Antibody Fv designs against a lipocalin-like domain-containing protein from Chitinophaga

Target sequence: MKKLMTSFLALTILAFVSCKKDHDDVPTPAGIAGTYTLYEVEQYNPPSTHALPNDEGEHGKLIVTVSSETAAKVQLLLYKNDQKEADETFDCKIGKDADGDIFLTTVDDNKNAAYFFDNEVDFYAVPGFRLGDRK

Starting Fv, with residues numbered sequentially along each chain: VH: EVKLVESGGGLGQPGGSLRLSCATSGFTLNEHTMNWARQPPGKALEWLGFIRDTYGEDTTEYSASVKGRFTISRDNSQGILYLQMNTLRAEDSATYYCARDRRRAIAYWGQGTSVTVSS VL: DVLMTQTPLSLPVSLGDQASISCRFSQSLLRSSGNSYLEWYLQKSGQSPKLLIYKASNRASGVPDRFSGSGSGTDFTLKISRVEAEDLGVYYCFQRTYRPYTFGGGTKLEIK

Backbone model:
Amino acid sequence: MKKLMTSFLALTILAFVSCKKDHDDVPTPAGIAGTYTLYEVEQYNPPSTHALPNDEGEHGKLIVTVSSETAAKVQLLLYKNDQKEADETFDCKIGKDADGDIFLTTVDDNKNAAYFFDNEVDFYAVPGFRLGDRK
Amino acid sequence: EVKLVESGGGLGQPGGSLRLSCATSGFTLNEHTMNWARQPPGKALEWLGFIRDTYGEDTTEYSASVKGRFTISRDNSQGILYLQMNTLRAEDSATYYCARDRRRAIAYWGQGTSVTVSS
Amino acid sequence: DVLMTQTPLSLPVSLGDQASISCRFSQSLLRSSGNSYLEWYLQKSGQSPKLLIYKASNRASGVPDRFSGSGSGTDFTLKISRVEAEDLGVYYCFQRTYRPYTFGGGTKLEIK
């Protein structure tokens, strides 16, 4: 995360992404689309957890767009104060688990990337970390 | 249908070892965080630890009472969760449950398997 | 570890009564997500635990609406609006805001 110093400025492009939360009129499972605010970063080893935004001016968001019943993109945007520190996009496939809950896997290597529940997403595409996000 | 069935309980000796198994079906084991808990006869439930799903890189965490003595692992191809119990103590006597998370809650529980460690 | 206290230890009732069970903590369970990660379980005699409530107030799938959870921060309550025979057993609160996760001492809901 600290080594993502080569970020692109994409904030203005993504400011108007829809924050849908339900399944009313979207392709299943289009209800996952929207902008999620990072509220937590968890490191697995050594274990630690800290909230975002923090007093160091760190904050971030995930922007989820759905292109079909089986395809989504996730854009991770990380900031320190006004400076963008990371702008990474992940092409994903949409799946359902045995409970009917929605998850994403990365297209290029089929690794688990995200798990959606209620108005939240846990994001795992950054190795060694879980990003807790909500909309 | 999600099912969890524990086995491998029985009589153990202080300082000895036992391995409990949890046969799972109706879901893909490595896609979910799995927990072990126990309940001594007539006592409250105690959480022992978990193994995170593949999203969490299969990392484990333990309660202080078992850390360093118990190890949680799994065989994803067979769908079996394990609890390796080393350096057994009399206070480890309990019914042991495997359990699966959903939406950050322990939503599914097995029926339990009984462990008795003679004093 | 977070200090927690579940009360009462035993709760005798008549069928049809309202029941109320409390769980209190030495530290707030509220996370920056806006959620308190507090769960309620029922364990009937001879059975494994069953999830009733998660995130303090959300009913799990298949749980009757006579069960409700409330509270935030340090004080939490499970209420049963009209106790039925199938509700008898031991209730546990459980917190997962802090590691290690911990169960309360239990409340036995039993007939007077």
């Amino acid at each position: 995360m600290k080594k993502l110093m080569t970020s692109f400025l994409a904030l203005t492009i993504l400011a108007f992404v829809s924050c849908k939360k339900d399944h009313d009129d979207v392709p299943t499972p289009a209800g996952i689309a929207g902008t999620y605010t990072l509220y937590e970063v968890e490191q697995y080893n050594p274990p630690s957890t800290h909230a975002l935004p923090n007093d160091e001016g760190e904050h971030g968001k995930l922007i989820v767009t759905v292109s079909s019943e089986t395809a989504a993109k996730v854009q991770l945007l990380l900031y320190k104060n006004d400076q963008k520190e990371a702008d990474e996009t992940f092409d994903c496939k949409i799946g359902k688990d045995a409970d009917g809950d929605i998850f994403l896997t990365t297209v290029d290597d089929n690794k688990n990337a995200a798990y959606f529940f209620d108005n939240e997403v846990d994001f795992y595409a950054v190795p060694g970390f879980r990003l807790g996000d909500r909309k | 249908e999600v099912k969890l069935v524990e086995s491998g309980g029985g009589l153990g000796q202080p300082g000895g070892s036992l391995r409990l198994s949890c046969a799972t079906s109706g879901f893909t084991l490595n896609e979910h965080t799995m927990n072990w808990a126990r309940q001594p006869p007539g006592k409250a439930l105690e959480w022992l630890g978990f193994i995170r799903d593949t999203y969490g890189e299969d990392t484990t965490e333990y309660s202080a009472s078992v850390k360093g003595r118990f190890t949680i692992s799994r065989d994803n191809s067979q769908g079996i969760l394990y609890l390796q119990m080393n350096t057994l103590r009399a206070e480890d006597s309990a019914t042991y449950y495997c359990a699966r998370d959903r939406r950050r809650a322990i939503a599914y529980w097995g029926q339990g398997t009984s462990v008795t460690v003679s004093s | 570890d977070v200090l927690m206290t579940q009360t009462p230890l035993s709760l005798p009732v008549s069928l049809g009564d309202q029941a109320s069970i409390s769980c209190r903590f030495s530290q707030s369970l509220l996370r920056s997500s806006g959620n308190s990660y507090l769960e309620w379980y029922l364990q009937k005699s001879g059975q494994s635990p069953k999830l009733l409530i998660y995130k303090a107030s959300n009913r799990a799938s298949g749980v009757p609406d006579r069960f409700s959870g409330s509270g935030s921060g340090t004080d939490f309550t499970l209420k049963i609006s009209r106790v039925e025979a199938e509700d008898l057993g031991v209730y546990y609160c459980f917190q997962r805001t802090y590691r290690p996760y911990t169960f309360g001492g239990g409340t036995k809901l039993e007939i007077k």

All structures and binding effects described here were predicted by computation rather than measured.

1. The first design combined light-chain Y37F in CDR-L1 with light-chain Y54F in the framework. Tyr37 had grazed the target's Tyr39 and Glu120, and Tyr54 its Asp118. The design ranked worse than the starting Fv and was dropped. Phe37 made no steady contact, Phe54 still grazed Asp118, and heavy-chain Arg103 lost a salt bridge to target Asp101. One or both hydroxyls may have suited these acidic surroundings, though such faint contacts explain little.

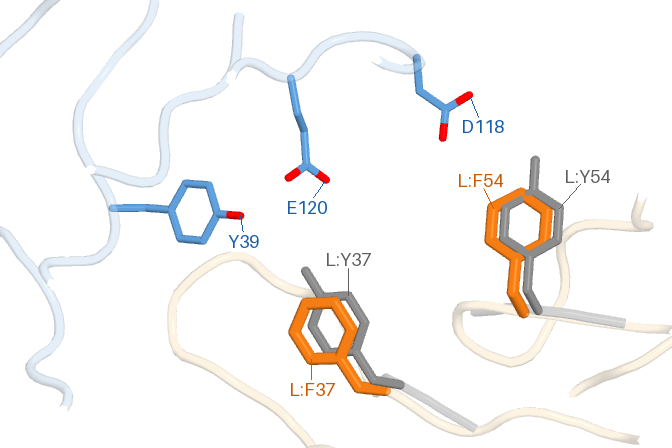
Light-chain Y54F and Y37F near target Tyr39, Asp118 and Glu120, with old side chains gray, new ones orange and target residues blue. Only one of the repeated predictions is pictured each time, with dashes for its possible hydrogen bonds; the text counts only contacts that most of the models share.

2. Heavy-chain R52K in CDR-H2 was paired with heavy-chain R103I in CDR-H3. Arg52 had formed a salt bridge with target Glu42 and packed against Tyr44, while Arg103 had bridged to the target's Asp101 and Asp118 and lain against Phe117. Computed binding went down, and the starting Fv stayed in place. Lys52 kept the salt bridge without the packing, and Ile103 kept only the Phe117 contact. Arginine can both pair with acids and lie against rings, and each replacement apparently did only half that job.

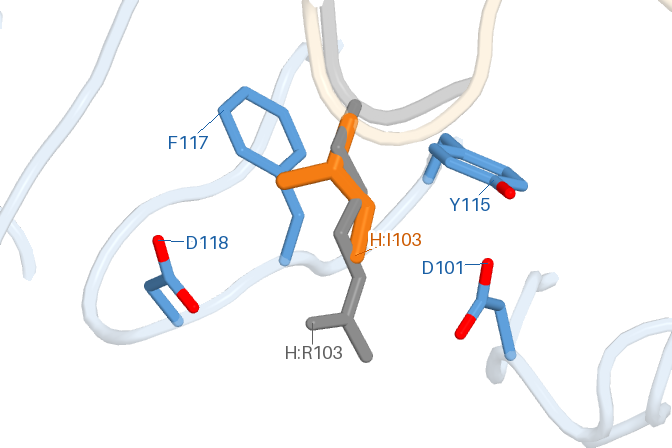
Heavy-chain R103I with target Asp101, Tyr115, Phe117 and Asp118.

3. Next came heavy-chain T28D in CDR-H1 and Y55F in CDR-H2. Thr28 had no steady target contact, and Tyr55 had rested on the target's Asn112 and Tyr124. The modelled interface improved, making this the best design so far, with both substitutions carried forward. Asp28 stayed clear of the target, while Phe55 extended its packing to target Phe103, Ala114 and Tyr115. Heavy-chain Thr54 gained a hydrogen bond to Asn112, and heavy-chain Arg103 traded its Asp101 salt bridge for packing on Tyr115. Losing the hydroxyl plausibly let the ring settle into this aromatic patch, although neither substitution was tested alone.

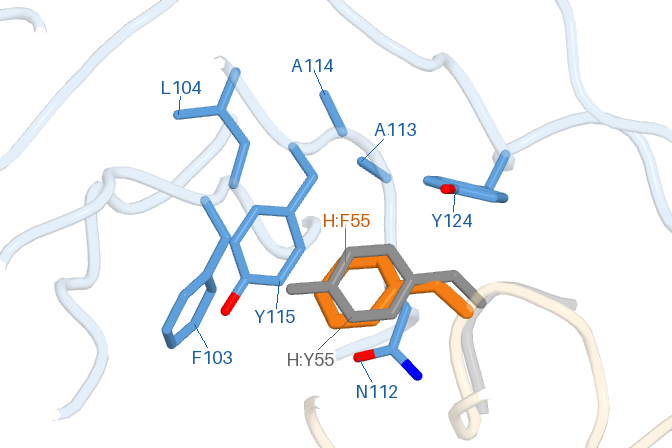
Heavy-chain Y55F with target Phe103, Asn112, Ala114, Tyr115 and Tyr124.

4. This design carried heavy-chain R102H in CDR-H3 and light-chain R31L in CDR-L1. Arg102 had formed salt bridges with the target's Asp99 and Asp101, and Arg31 with its Glu40. The predicted effect was negative, and design 3 remained the best so far. His102 hydrogen-bonded to Asp101, while Leu31 had no steady contact. New links from heavy-chain Arg103 to target Asp122 and from light-chain Tyr37 to target Glu120 did not compensate. Either loss of positive charge could have mattered on this acidic surface.

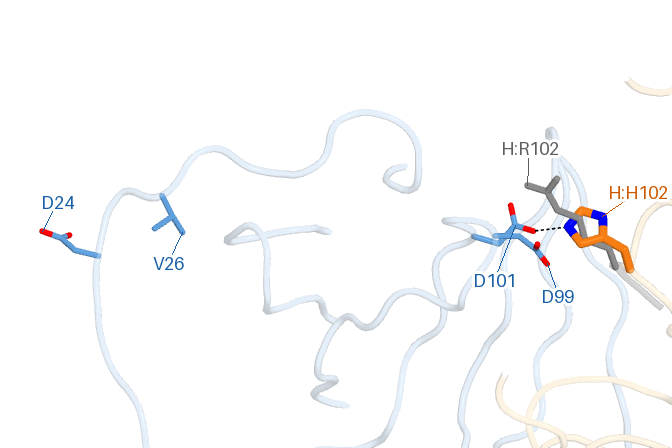
Heavy-chain R102H with target Asp24, Val26, Asp99 and Asp101.

5. Heavy-chain E57L in CDR-H2 was combined with light-chain R99K in CDR-L3. Glu57 had packed against the target's Tyr44 and Pro127 and hydrogen-bonded to the Gly128 backbone, and Arg99 had paired with target Glu42. The design was predicted to bind more weakly and was set aside. Lys99 preserved the salt bridge, but Leu57 kept only Tyr44. A leucine side chain cannot hydrogen-bond, so the lost hold on the target's Gly128 loop was a plausible cause.

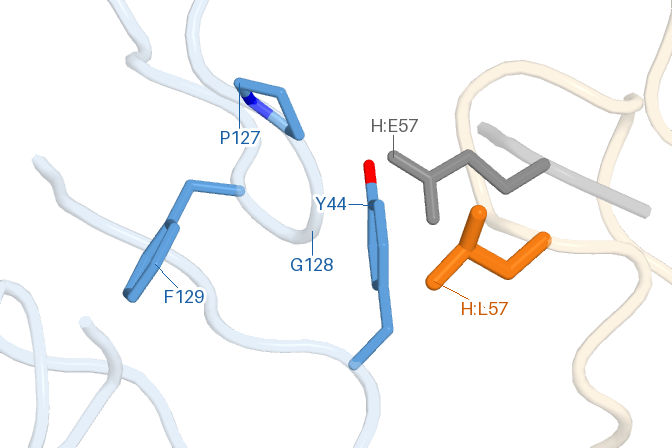
Heavy-chain E57L with target Tyr44, Pro127, Gly128 and Phe129.

6. Heavy-chain R103I was tried again, now with light-chain N58Y in CDR-L2. In the best design so far, Arg103 lay against the target's Tyr115 and Phe117 and hydrogen-bonded to Tyr124, while Asn58 had no steady contact. The modelled interface deteriorated sharply, and neither substitution was kept. Ile103 packed on target Asp101 and Phe117, and Tyr58 merely brushed Asp118. Isoleucine probably lacked the reach and polar tip to engage the two tyrosines.

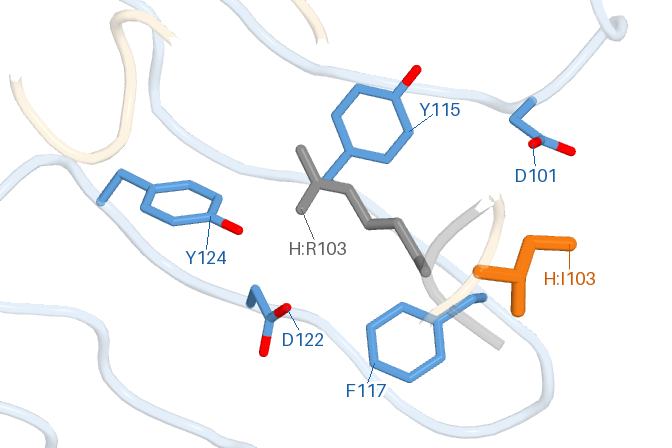
Heavy-chain R103I with target Asp101, Tyr115, Phe117, Asp122 and Tyr124.

7. The substitutions here were heavy-chain F55I and, in CDR-L2, light-chain S57T. Phe55 had packed against the target's Phe103, Asn112, Ala114, Tyr115 and Tyr124, whereas Ser57 made no steady contact. The design ranked far worse and was discarded. The Fv shifted on the target, Ile55 retained only Asn112 and Tyr124, and Thr57 grazed target Lys21. Heavy-chain Thr54 and Glu57 also lost their hydrogen bonds. Hydrophobicity alone seemed insufficient at position 55, where a flat ring covered more of the patch.

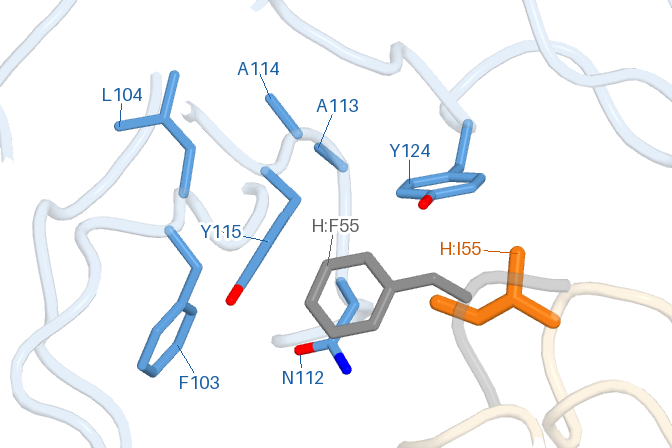
Heavy-chain F55I with target Phe103, Asn112, Ala114, Tyr115 and Tyr124.

8. Heavy-chain R102H was paired with light-chain Y37S. Arg102 had bridged to the target's Asp99 and Asp101, and Tyr37 had lightly touched its Tyr39 and Glu120. Computed binding was essentially unchanged, so design 3 stayed. His102 only skimmed the two aspartates, Ser37 made no steady contact, and heavy-chain Arg103 gained a salt bridge to target Asp122. Arg102 thus looked dispensable, perhaps because its neighbor found a new partner. This cast suspicion on light-chain R31L in design 4.

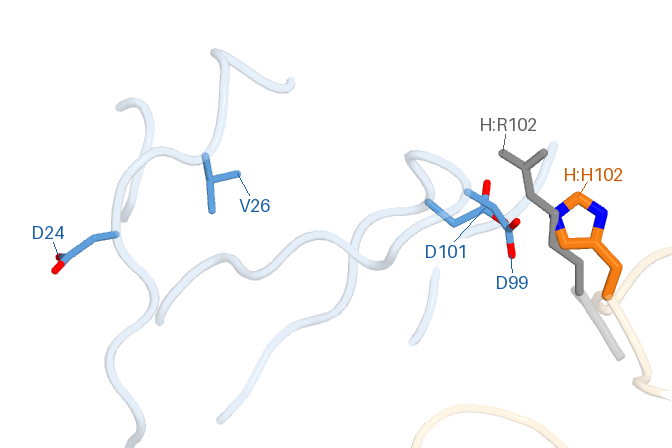
Heavy-chain R102H beside target Asp99 and Asp101, with Asp24 and Val26 also drawn.

9. Heavy-chain R103E was introduced with light-chain S61K in CDR-L2. Arg103 had engaged the target's Tyr115, Phe117 and Tyr124, and Ser61 had grazed its Asp24. The predicted effect was strongly negative, and the pair was dropped. Glu103 still touched Phe117 but sat close to target Asp101 and Asp118, while Lys61 found no steady partner. The Fv moved, and heavy-chain Phe55 lost Phe103 and Tyr115. Repulsion between the acids probably added to the cost of removing the arginine.

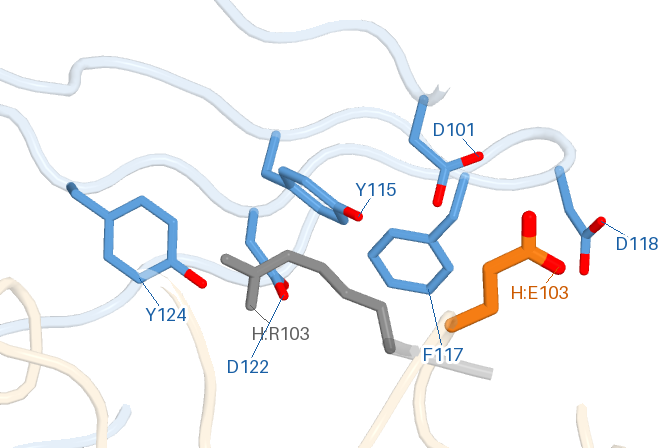
Heavy-chain R103E with target Asp101, Tyr115, Phe117, Asp118 and Tyr124.

10. This design made heavy-chain T54V in CDR-H2 and R104K in CDR-H3. Thr54 had hydrogen-bonded to target Asn112, and Arg104 had bridged to the target's Asp101 and Asp118 while packing on Phe117. Computed binding fell, leaving design 3 ahead. Val54 lost steady contact, and Lys104 kept Phe117 but paired with target Asp122, close to the like charge of Arg130. The pose changed, and heavy-chain Phe55 again lost part of its patch. Both substitutions roughly preserved shape or charge, suggesting that the hydroxyl, the guanidinium group or both mattered.

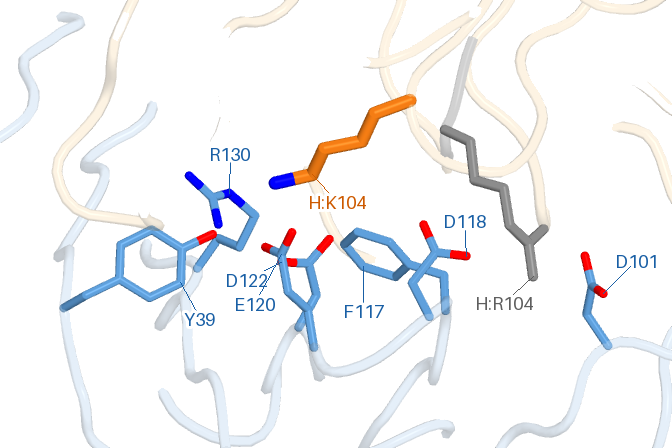
Heavy-chain R104K with target Asp101, Phe117, Asp118, Asp122 and Arg130.

11. Heavy-chain F27L in CDR-H1 accompanied light-chain Y54K. Phe27 had only slight contact with target Ala98, as did Tyr54 with target Asp118. The design ranked worse and was not kept. Leu27 still grazed Ala98, and Lys54 formed a salt bridge with target Asp24. Heavy-chain Arg103 gained salt bridges to Asp101 and Asp118 but left Tyr115. Extra charge pairs were evidently not enough, and the cost may have lain in that lost packing or in weaker support for CDR-H1.

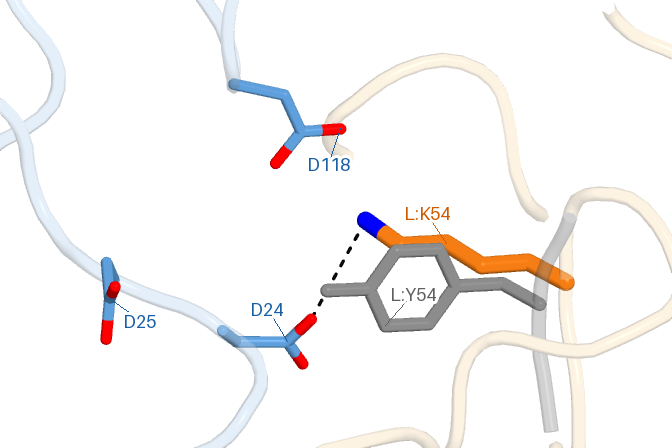
Light-chain Y54K with target Asp24, Asp25 and Asp118.

12. Heavy-chain H32N in CDR-H1 was combined with heavy-chain R52H. His32 had packed against target Asp97, and Arg52 had held the target's Glu42 and Tyr44. This Fv was predicted to bind much more weakly and was abandoned. Asn32 made no steady contact, and His52 kept Tyr44 but lost the Glu42 salt bridge. Histidine is shorter than arginine and mostly uncharged, so, like lysine in design 2, it seemed to fill only part of the role. The lost Asp97 contact may also have contributed.

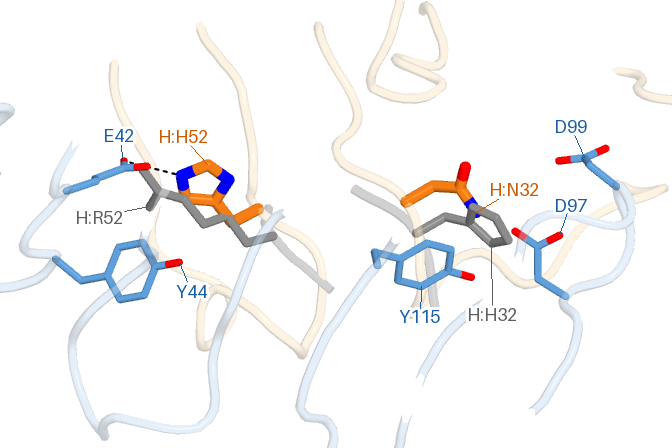
Heavy-chain R52H and H32N with target Glu42, Tyr44, Asp97, Asp99 and Tyr115.

13. Heavy-chain E31L in CDR-H1 was paired with heavy-chain R102H. Glu31 had lain against the target's Asp97 and Phe103, and Arg102 had bridged to its Asp99 and Asp101. Computed binding went up, and both substitutions were carried forward in the new best design so far. Leu31 kept those contacts and added target Tyr115. His102 only brushed the aspartates, and heavy-chain Arg103 again paired with target Asp122. Since R102H had brought no gain in designs 4 and 8, leucine was the likelier contributor, replacing an acid beside Asp97 with a side chain suited to the aromatic patch.

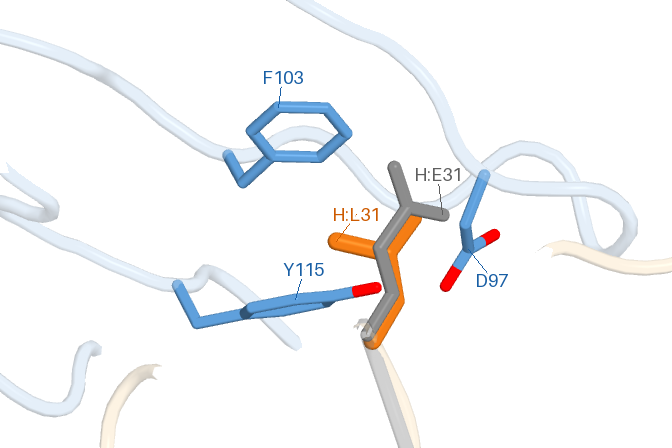
Heavy-chain E31L with target Asp97, Phe103 and Tyr115.

14. Heavy-chain A105K in CDR-H3 was tested with light-chain R31L. Ala105 had no steady target contact, and Arg31 had paired with target Glu40, near Arg130. The modelled interface deteriorated markedly, so design 13 stayed. Lys105 found no partner, Leu31 only grazed Glu40, and the Fv shifted, bringing heavy-chain Asp28 near the like charge of target Asp97. Together with design 4, this suggested that the Glu40 salt bridge mattered, though the bulkier Lys105 may also have disturbed its loop.

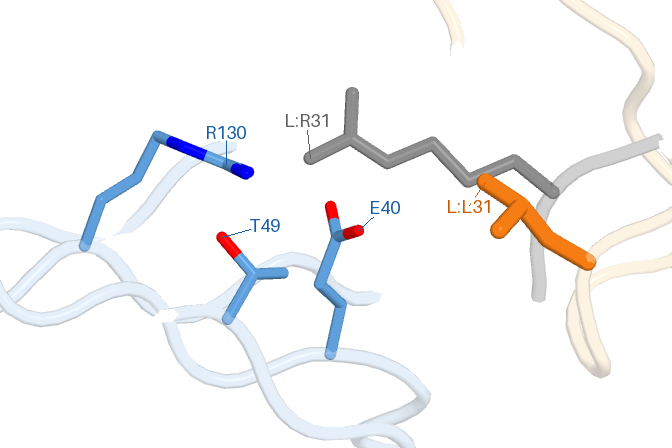
Light-chain R31L with target Glu40, Thr49 and Arg130.

15. The next substitutions were heavy-chain L31V and, in CDR-H2, G56V. Leu31 had packed on the target's Asp97, Phe103 and Tyr115, and Gly56 had lightly touched its Tyr44 and Tyr124. The design ranked far worse and was dropped. Val31 only brushed target Asn112. Val56 packed on Tyr44 and Tyr124, but heavy-chain Arg52 lost Tyr44 and Thr54 lost its hydrogen bonds to Asn112. Valine was probably too short at position 31 and may have crowded the loop at 56.

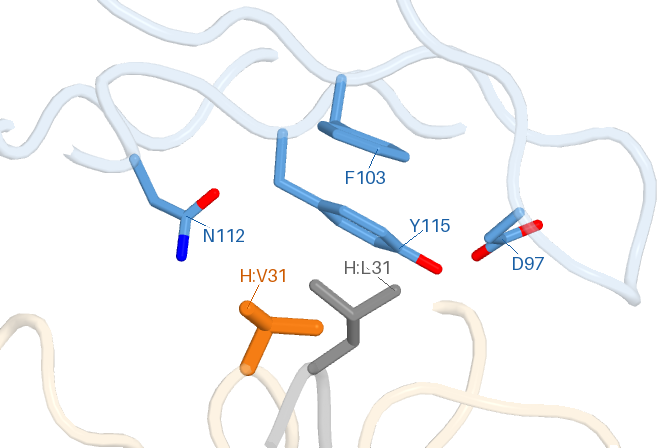
Heavy-chain L31V with target Asp97, Phe103, Asn112 and Tyr115.

16. Light-chain S32N and G34S both lay in CDR-L1. Ser32 had hydrogen-bonded to the target's Tyr39 backbone and Glu40 and packed on Ala51, while Gly34 had grazed its Arg134. The predicted effect was roughly neutral, and design 13 was retained. Asn32 packed on Tyr39 and took over a backbone hydrogen bond to Arg134 from light-chain Ser33, and Ser34 still grazed Arg134. Light-chain Tyr37 gained a hydrogen bond to target Glu120, while heavy-chain Leu31 lost Tyr115. The gains and losses appeared to cancel.

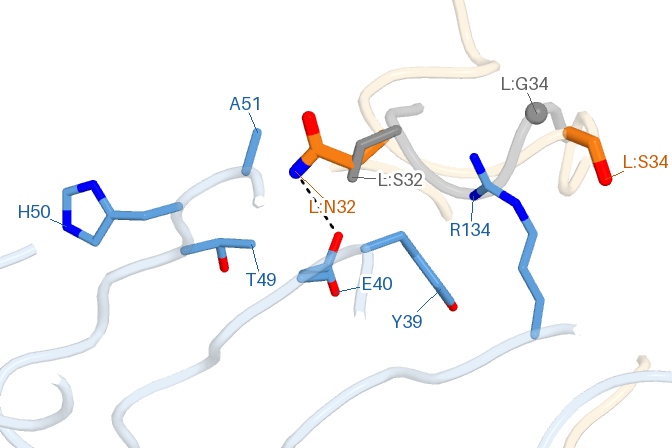
Light-chain S32N and G34S with target Tyr39, Glu40, Ala51 and Arg134.

17. Heavy-chain H32E was combined with light-chain S32W. His32 had rested on target Asp97, and Ser32 had contacted the target's Tyr39, Glu40 and Ala51. Computed binding dropped steeply, and neither substitution was kept. Glu32 sat near target Asp97 and Asp99, while Trp32 packed on target Leu14, Ala15, Tyr39 and Ala51 without the serine's hydrogen bonds. Heavy-chain Leu31 and Arg103 both lost Tyr115, and Arg103 also lost Phe117. Charge repulsion, the tryptophan's bulk or both could have been responsible.

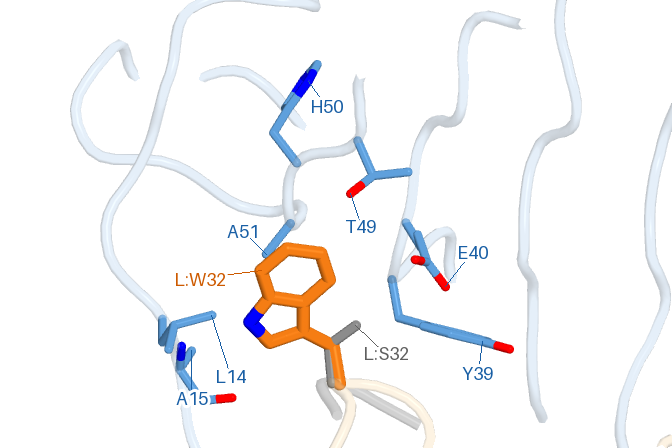
Light-chain S32W with target Leu14, Ala15, Tyr39, Glu40 and Ala51, the old binder being overlaid on the new pose.

Design 13 was the best overall, carrying heavy-chain T28D, E31L, Y55F and R102H. It ranked far better than the starting Fv, and its interface was predicted with confidence.

Final Fv: VH: EVKLVESGGGLGQPGGSLRLSCATSGFDLNLHTMNWARQPPGKALEWLGFIRDTFGEDTTEYSASVKGRFTISRDNSQGILYLQMNTLRAEDSATYYCARDHRRAIAYWGQGTSVTVSS VL: DVLMTQTPLSLPVSLGDQASISCRFSQSLLRSSGNSYLEWYLQKSGQSPKLLIYKASNRASGVPDRFSGSGSGTDFTLKISRVEAEDLGVYYCFQRTYRPYTFGGGTKLEIK

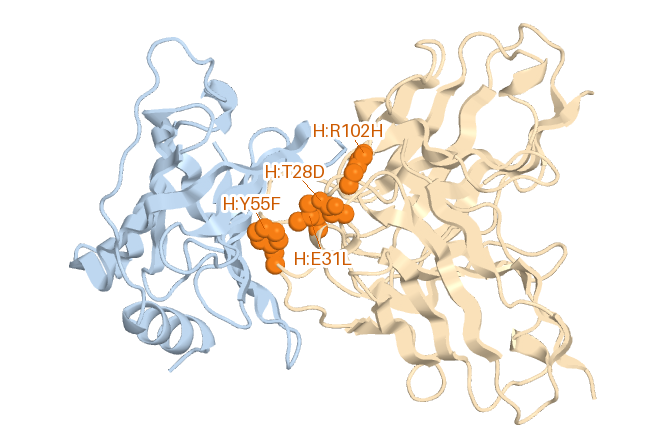
The whole final complex, with the target pale blue, the binder pale orange and side chains that differ from the start as orange spheres.

The predictions favored close packing on the target's aromatic patch of Phe103, Tyr115 and Tyr124, with phenylalanine at heavy-chain 55 and leucine at heavy-chain 31. Around it they favored heavy-chain Thr54 for hydrogen bonds to target Asn112, Glu57 for the target's Gly128 backbone, and His32 against target Asp97. The surrounding acidic surface suited arginines that could both pair and pack: heavy-chain Arg52 at target Glu42 and Tyr44, Arg103 at Tyr115, Phe117 and Asp122, and Arg104 at Asp101, Phe117 and Asp118. Light-chain Arg31 and Arg99 supplied salt bridges to target Glu40 and Glu42, whereas heavy-chain 102 tolerated histidine and light-chain 32 accepted serine or asparagine.

The predictions disfavored acids at heavy-chain 32 or 103, short branched side chains at heavy-chain 31 or 55, and replacing the arginines at heavy-chain 52, 103 and 104 or light-chain 31. Added bulk at heavy-chain 56 or light-chain 32 also accompanied large predicted losses. Because every design changed two residues together, these preferences remain inferences, firmest where several designs agreed.